# Mutating a nanobody against the GpA terminase ATPase domain protein

The target was a bacterial protein annotated as phage terminase large subunit GpA ATPase domain-containing protein.

Target sequence, possibly a single domain: MTERSRIQTLIQVFVSAQTFAAMETESRTWKVKCPNCNHERSIWEMGGIRYKAASMNKKMYRACPNCGQRGWHTVYKNA

Starting nanobody, numbered sequentially rather than by an antibody scheme: EVQLLESGGGLVQPGGSLRLSCAASGFTSGNFILSWVRQAPGKGPEWVSGIMSSGRTIYYARSVKGRFTISRDNSKNTLYLQMNSLRAEDTAVYYCARIAVDSDMILLDDDSFYRGQGTLVTVSS

A model of the two together, with the target as the first chain:
């Protein structure tokens, strides 16, 4: 199974294969961390895209796929 | 800052037609996708159609192919969705969205794409 999200599939239609590969590469460097259990996934693994990022320290309210609890997840880039 | 304003919704009988408009103001240059997203009552958002700022690449969801046509008037910074052969399942609030593809981008599977009021389309006998 490709495991591409609806968003990833949509963007793939509109950009070159080279650009899409760059989007995947960058999206995999951005992690989202659960505040409750510290589970981490990249933006790409969540089904999202982050590309040419210009902001830091974002938070997002989501359910954690590991523990199931909702909370403010921290978005950060690997050091 | 880009602002998007949807209009053109209304009540229409099955088989009828409507044309939605999305007026963009503010920043309009660069590479971006303009799109229509709809949300039916009690359902999650669905991508309906999209068009690249160049006008060369167009997307339609399978549920609307052949019935809906997306177009753009670059001189007026306006996006259109022509909806023909409307069905009850097309009933939804329709939003337009702008997705920058060459500048700071973060896209998620949630509702961060649409921020406006939308325009309601009701297809009913």
């Amino acid at each position: 199974m490709t495991e591409r999200s609806r968003i990833q599939t949509l963007i793939q239609v509109f950009v070159s294969a080279q650009t899409f590969a760059a989007m995947e590469t960058e999206s995999r460097t951005w992690k989202v961390k659960c505040p409750n259990c510290n589970h981490e996934r990249s933006i790409w693994e969540m089904g999202g895209i982050r590309y040419k990022a210009a902001s830091m320290n974002k938070k997002m309210y989501r359910a954690c796929p590991n523990c199931g609890q909702r909370g403010w997840h921290t978005v950060y880039k690997n050091a | 800052e880009v602002q998007l304003l949807e209009s053109g919704g209304g009540l229409v009988q099955p088989g009828g037609s409507l044309r939605l408009s999305c007026a963009a103001s503010g920043f309009t240059s660069g590479n971006f996708i303009l799109s229509w997203v709809r949300q039916a009552p009690g359902k999650g958002p669905e991508w309906v159609s999209g068009i690249m700022s160049s006008g060369r690449t167009i997307y339609y969801a399978r549920s609307v192919k052949g019935r809906f046509t997306i177009s753009r008037d670059n001189s007026k910074n306006t996006l259109y969705l022509q909806m023909n052969s409307l069905r009850a399942e097309d009933t939804a609030v329709y939003y337009c969205a702008r997705i920058a593809v060459d500048s700071d981008m973060i896209l998620l599977d949630d509702d961060s794409f649409y921020r406006g009021q939308g325009t309601l389309v009701t297809v009913s006998s």

All structures and outcomes here were computed rather than measured, so real binding may differ.

## Design 1

Val101 to Leu, in CDR3, was predicted to strengthen binding and gave a new incumbent. Valine had only grazed target Met23 and Tyr51, and leucine similarly brushed Ile11 and Tyr51. Elsewhere, binder Asp109 gained hydrogen bonds to the target backbone at Arg6 and Ile7, while binder Asp104 gained one at Ser55 and lost one at Lys52. The benefit may therefore have come from how the loop settled.

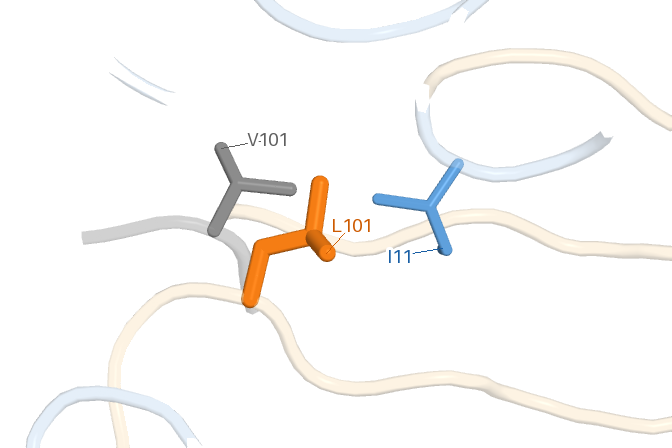
Val101 to Leu beside target Ile11, with the old side chain gray, the new one orange and the target blue. Throughout, dashed lines are the polar contacts of just the one model drawn; some don't hold up in repeat predictions, and the text doesn't count them.

## Design 2

Asp102 to Pro, Leu107 to Thr and Leu108 to Val, all in CDR3, made predicted affinity far lower than the incumbent's. Asp102 had scarcely reached the target, but Leu107 had rested against target Ile7 and Ile11, and Leu108 against Met46, Gly48 and Met60. The variant could not be placed reliably. Shorter side chains or a proline-constrained loop could each have been responsible.

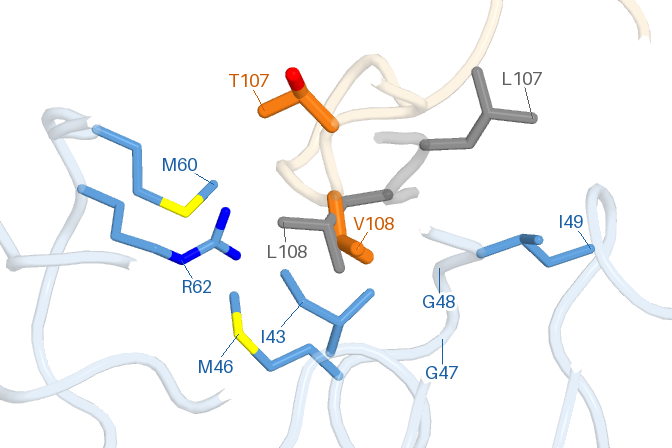
Leu108 to Val and Leu107 to Thr, with target Met46, Gly48, Ile49 and Met60.

## Design 3

Met52 to Ser, in CDR2, was predicted to be harmless but brought no gain, so methionine stayed. Both residues contacted target Phe14, suggesting that methionine's longer hydrophobic chain added little there.

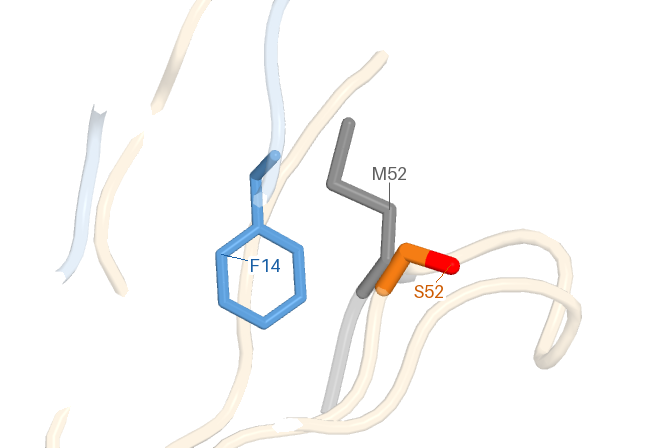
Met52 to Ser next to target Phe14.

## Design 4

With Asp104 to Pro in CDR3, predicted binding was about the same, and the incumbent remained. Aspartate had formed a salt bridge with target Arg50 and hydrogen bonds with Ala54 and Ser55. Proline instead lay against target Lys52 and Ala53. New packing of binder Ile99 on target Ile11 and binder Ile106 on target Ala53 may have offset the lost polar contacts.

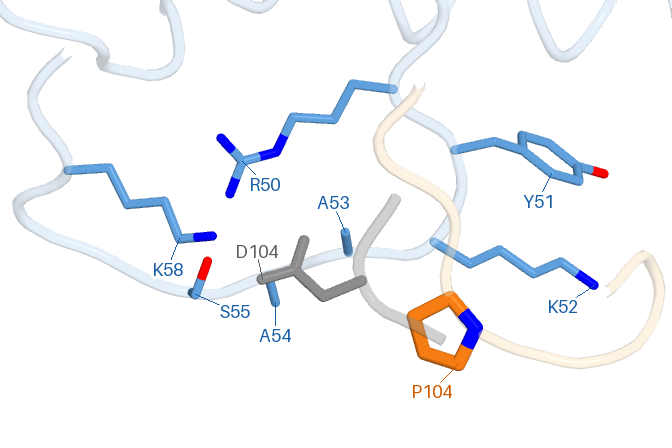
Asp104 to Pro, with target Arg50 through Ser55 and Lys58.

## Design 5

Leu107 to Trp, in CDR3, was predicted to weaken binding and was dropped. Leucine had nestled against target Ile7 and Ile11 while its backbone hydrogen-bonded to that of target Ile49. No dependable binding arrangement emerged with tryptophan, whose rigid double ring may not have fitted that space.

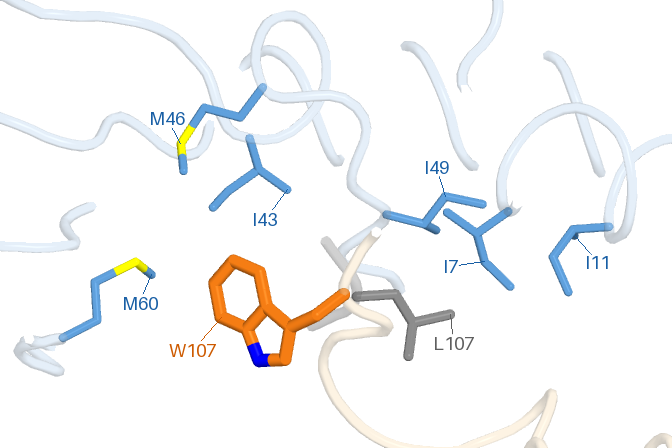
Leu107 to Trp among target residues including Ile7, Ile11 and Ile49.

## Design 6

Ile33 to Tyr in CDR1, with Ile51 to Phe and Thr57 to Val in CDR2, was predicted to be very harmful. All three original residues had touched target Phe14, Ile51 only lightly, and Thr57 had also met target Val13. The new complex was too uncertain to interpret. Added rings may have crowded Phe14, but no single mutation could be blamed.

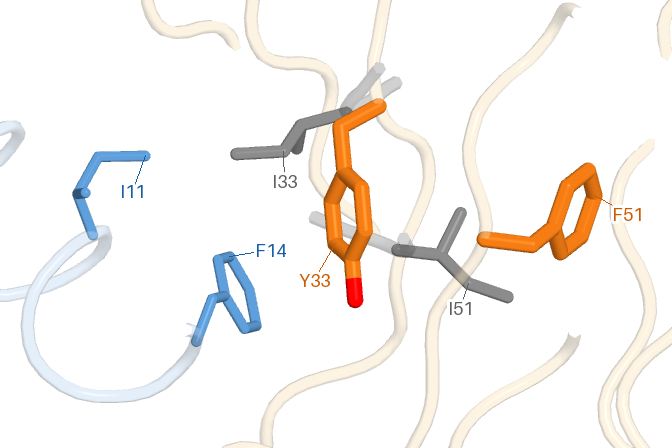
Ile33 to Tyr and Ile51 to Phe near target Ile11 and Phe14.

## Design 7

After the CDR3 mutations Leu101 to Ile, Leu107 to Glu and Asp109 to Gln, predicted affinity was lower. The binder shifted, with residue 101 still making only light contact. Glu107 gave up leucine's contacts with target Ile7, Ile11 and Ile49 for salt bridges with Arg50 and Lys58. Gln109 lay on target Met60, without aspartate's hydrogen bonds to Arg6 and Ile7, and binder Asp104 lost its salt bridge. The new charge pairs apparently did not repay these losses.

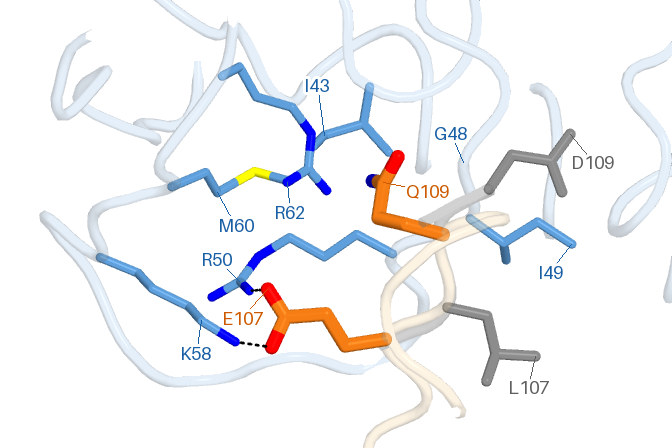
Asp109 to Gln and Leu107 to Glu, with the old binder overlaid on the new pose near target Arg50, Lys58 and Met60.

## Design 8

Leu107 to Phe, alone, was predicted to impair binding. Phenylalanine only skimmed target Gly48 and Ile49, losing leucine's packing on Ile7 and Ile11 and its backbone hydrogen bond. Binder Asp109 gained a salt bridge with target Arg62 but lost its hold on Arg6. Hydrophobicity alone seemed insufficient at position 107, where leucine's size and shape probably mattered.

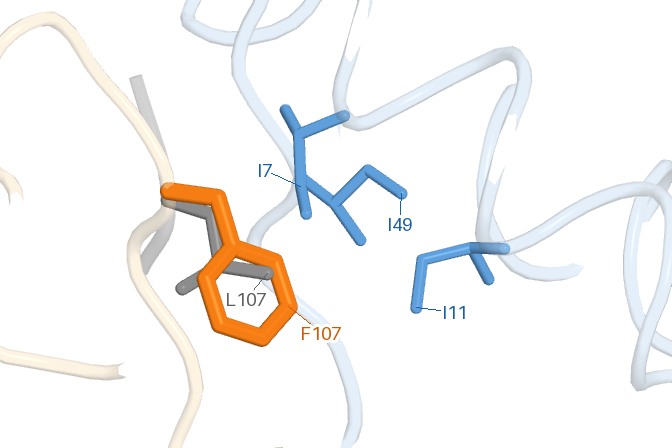
Leu107 to Phe with target Ile7, Ile11 and Ile49.

## Design 9

Predicted binding was weaker with Met105 to Tyr in CDR3. Methionine had leaned on target Ile49 and Tyr51 and paired with the backbone of Tyr51. Tyrosine made only glancing contact with target Ile49 and Arg50, and neighbouring binder Asp104 lost its hydrogen bond to target Ala54. The ring may have been too bulky to let the backbones lie together.

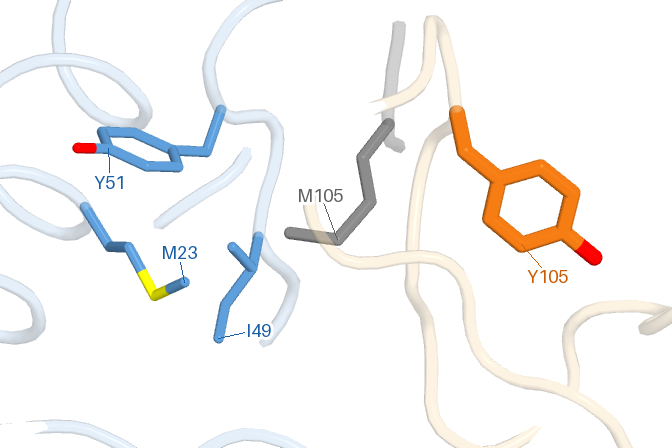
Met105 to Tyr beside target Met23, Ile49 and Tyr51.

## Design 10

Met105 to Val, Ile106 to Phe and Leu108 to Tyr, all in CDR3, were together predicted to improve binding, and this design became the incumbent. Val105, whose branched side chain suits an extended strand, kept the packing and backbone bond with target Tyr51. Where Ile106 had rested only on target Arg50, Phe106 also reached Ile43, Lys58 and Met60. Tyr108 retained target Met60 but not Met46 or Gly48.

A phenyl ring can lie along the hydrocarbon stems of arginine and lysine, making Phe106 a plausible contributor, although its effect was not isolated.

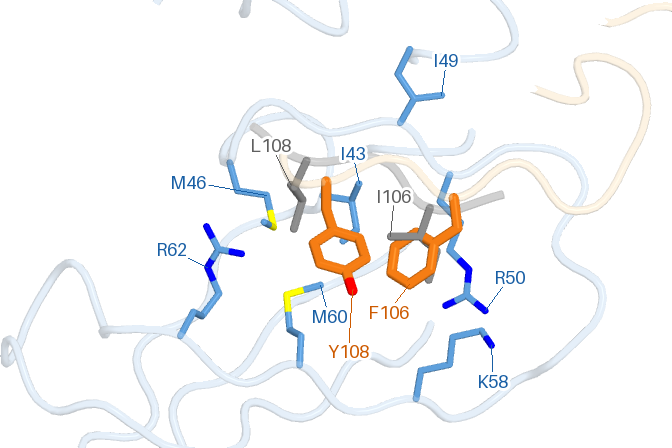
Ile106 to Phe and Leu108 to Tyr, with target Ile43, Arg50, Lys58 and Met60.

## Design 11

Combining Ser29 to Phe in CDR1, Met52 to Ser in CDR2 and Phe106 to Leu in CDR3 left predicted binding far weaker than the new incumbent's. No trustworthy placement was found. Ser29 had lacked a steady target contact, and serine at 52 had been tolerated earlier. Loss of Phe106's broad packing was thus one suspect, though a disruptive ring at 29 remained possible.

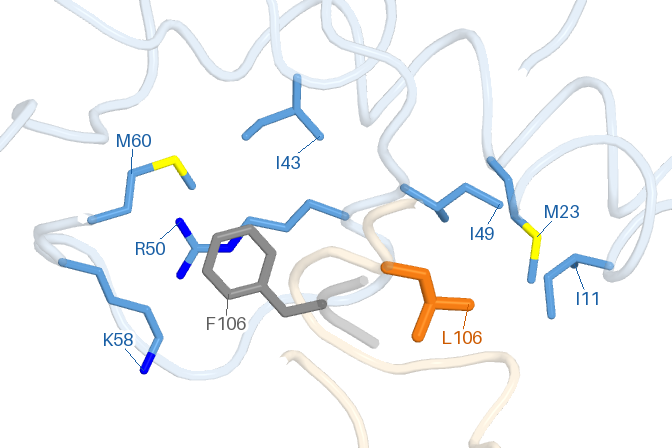
Phe106 to Leu, overlaid on the earlier pose near target Ile43, Arg50, Lys58 and Met60.

## Design 12

Met52 to Trp, in CDR2, gave higher predicted affinity and was carried into the incumbent. Both side chains sat against target Phe14, so the contacts alone did not explain the gain. The broad indole may have offered aromatic packing that neither methionine nor serine could supply.

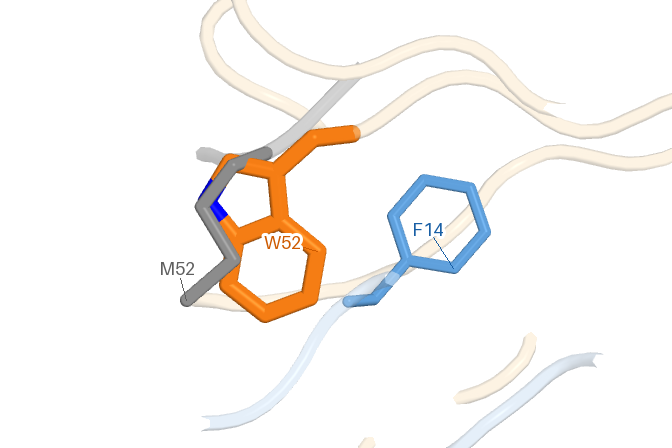
Met52 to Trp next to target Phe14.

## Design 13

Ile33 to Leu in CDR1, Tyr59 to Phe in CDR2 and Ile99 to Phe in CDR3 were predicted to impair binding severely. Ile33 had contacted target Phe14, Tyr59 had covered Leu10, Val13 and Phe14, and Ile99 had brushed Ile7, Leu10 and Ile11. The variant's position was uncertain. All the replacements were hydrophobic, so altered shape against this target helix, or the missing tyrosine hydroxyl, may have mattered.

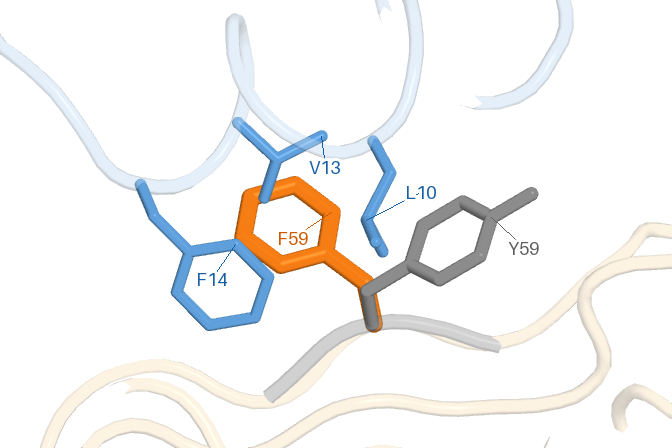
Tyr59 to Phe, overlaid on the earlier pose with target Leu10, Val13 and Phe14.

## Design 14

With Asp104 to Phe, Phe106 to Met and Asp109 to Tyr in CDR3, predicted affinity was much lower. The modelled complex was unreliable. The mutations removed the carboxylate that had paired with target Arg50, the ring that had spanned target Ile43, Arg50 and Lys58 through Met60, and the aspartate that had bonded to the target backbone at Arg6 and Ile7. Their separate costs were unknown.

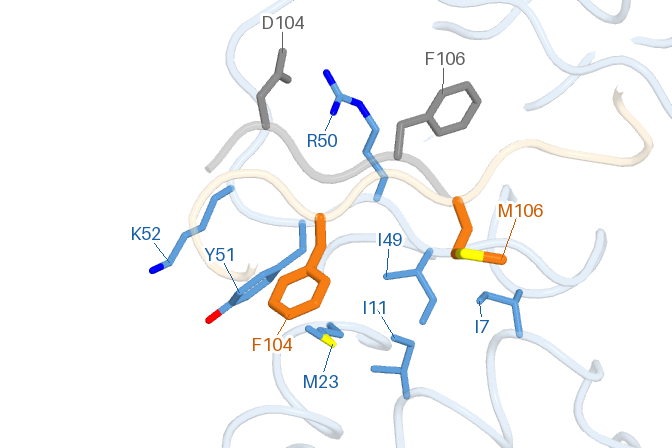
Asp104 to Phe and Phe106 to Met, overlaid on the earlier pose near target Ile49 through Lys52.

## Design 15

Gly50 to Phe, in CDR2, was predicted to weaken binding greatly. Glycine had lain just within reach of target Phe14, and the variant had no convincing fit. Glycine's lack of a side chain probably left room that the target helix or neighbouring binder residues needed.

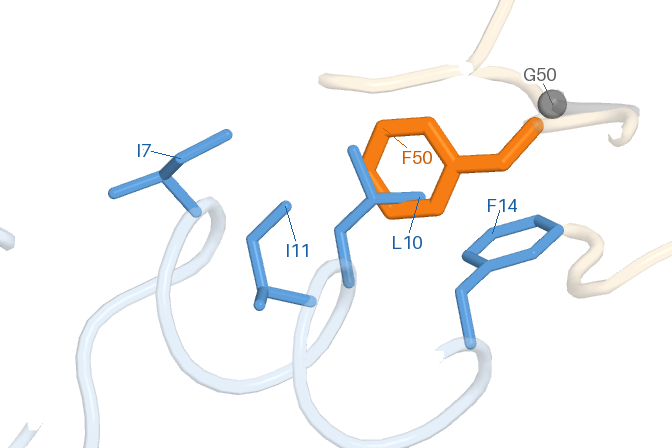
Gly50 to Phe, overlaid on the earlier pose with target Ile7, Leu10, Ile11 and Phe14.

## Design 16

Tyr59 to Ala in CDR2, plus Tyr108 to Val and Asp111 to Ile in CDR3, made predicted binding far weaker. Ala59 kept target Phe14 but lost Leu10 and Val13. Val108 kept target Met60 but lost the incumbent's packing on Tyr61 and Arg62 and its hydrogen bond to the Tyr61 backbone. Neither residue at 111 made steady contact, while binder framework residue Trp47 lost target Arg6 and Ile7. The smaller side chains probably covered too little surface.

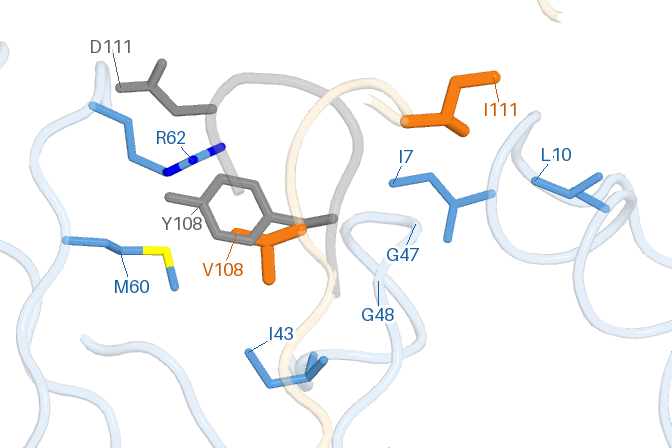
Tyr108 to Val and Asp111 to Ile, with target residues including Ile7, Met60 and Arg62.

## Design 17

Gly50 to Ile in CDR2, with Leu107 to Phe and Asp111 to Glu in CDR3, was predicted to be highly harmful. The binder could not be positioned with confidence. Asp111 had made no steady contact, whereas Phe107 alone had already lost packing on target Ile7 and Ile11. Bulk at position 50, near target Phe14, may have compounded that loss.

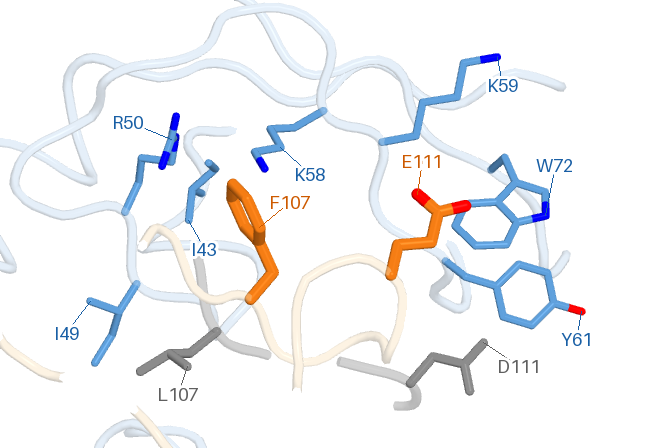
Leu107 to Phe and Asp111 to Glu, overlaid on the earlier pose near target Ile49, Arg50, Lys58 and Tyr61.

## The best design and what the target wants

Design 12 was the best overall, carrying Met52 to Trp, Val101 to Leu, Met105 to Val, Ile106 to Phe and Leu108 to Tyr. Its predicted affinity was far higher than the starting nanobody's, and its interface was modelled with moderate confidence.

Final sequence: EVQLLESGGGLVQPGGSLRLSCAASGFTSGNFILSWVRQAPGKGPEWVSGIWSSGRTIYYARSVKGRFTISRDNSKNTLYLQMNSLRAEDTAVYYCARIALDSDVFLYDDDSFYRGQGTLVTVSS

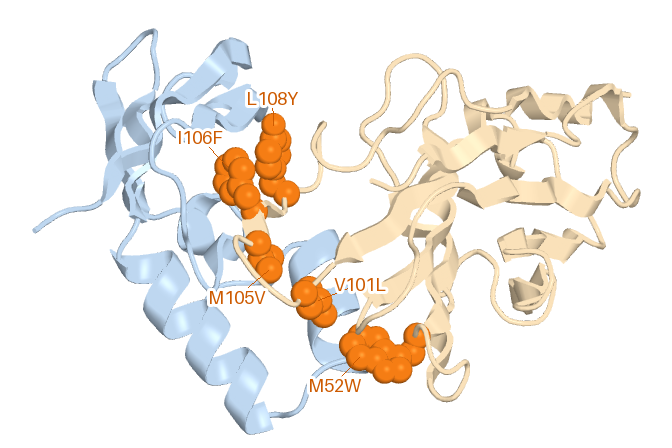
The final complex, with the target pale blue, the binder pale orange and the mutated side chains as orange spheres.

Around Leu10, Val13 and Phe14 on the target helix, the predictions favored a largely hydrophobic binder surface made of Ile33, Trp47, Trp52, Thr57 and Tyr59. A large aromatic suited position 52, while position 50 did best as glycine.

Along the target strand from Ile49 to Tyr51, they favored backbone pairing with CDR3, with a nonaromatic hydrophobic residue at 105 and leucine at 107 against target Ile7 and Ile11. Leucine was preferred to valine at 101. Aromatics at 106 and 108 covered target Arg50 and Lys58 through Arg62, though their support came only from combined mutations. Binder Asp104 and Asp109 supplied polar contacts, with proline also tolerated at 104.

The predictions disfavored bulk at 50, aromatic rings at 105 or 107, and combinations that shrank the aromatics at 59, 106 or 108 or traded Leu107's packing for salt bridges.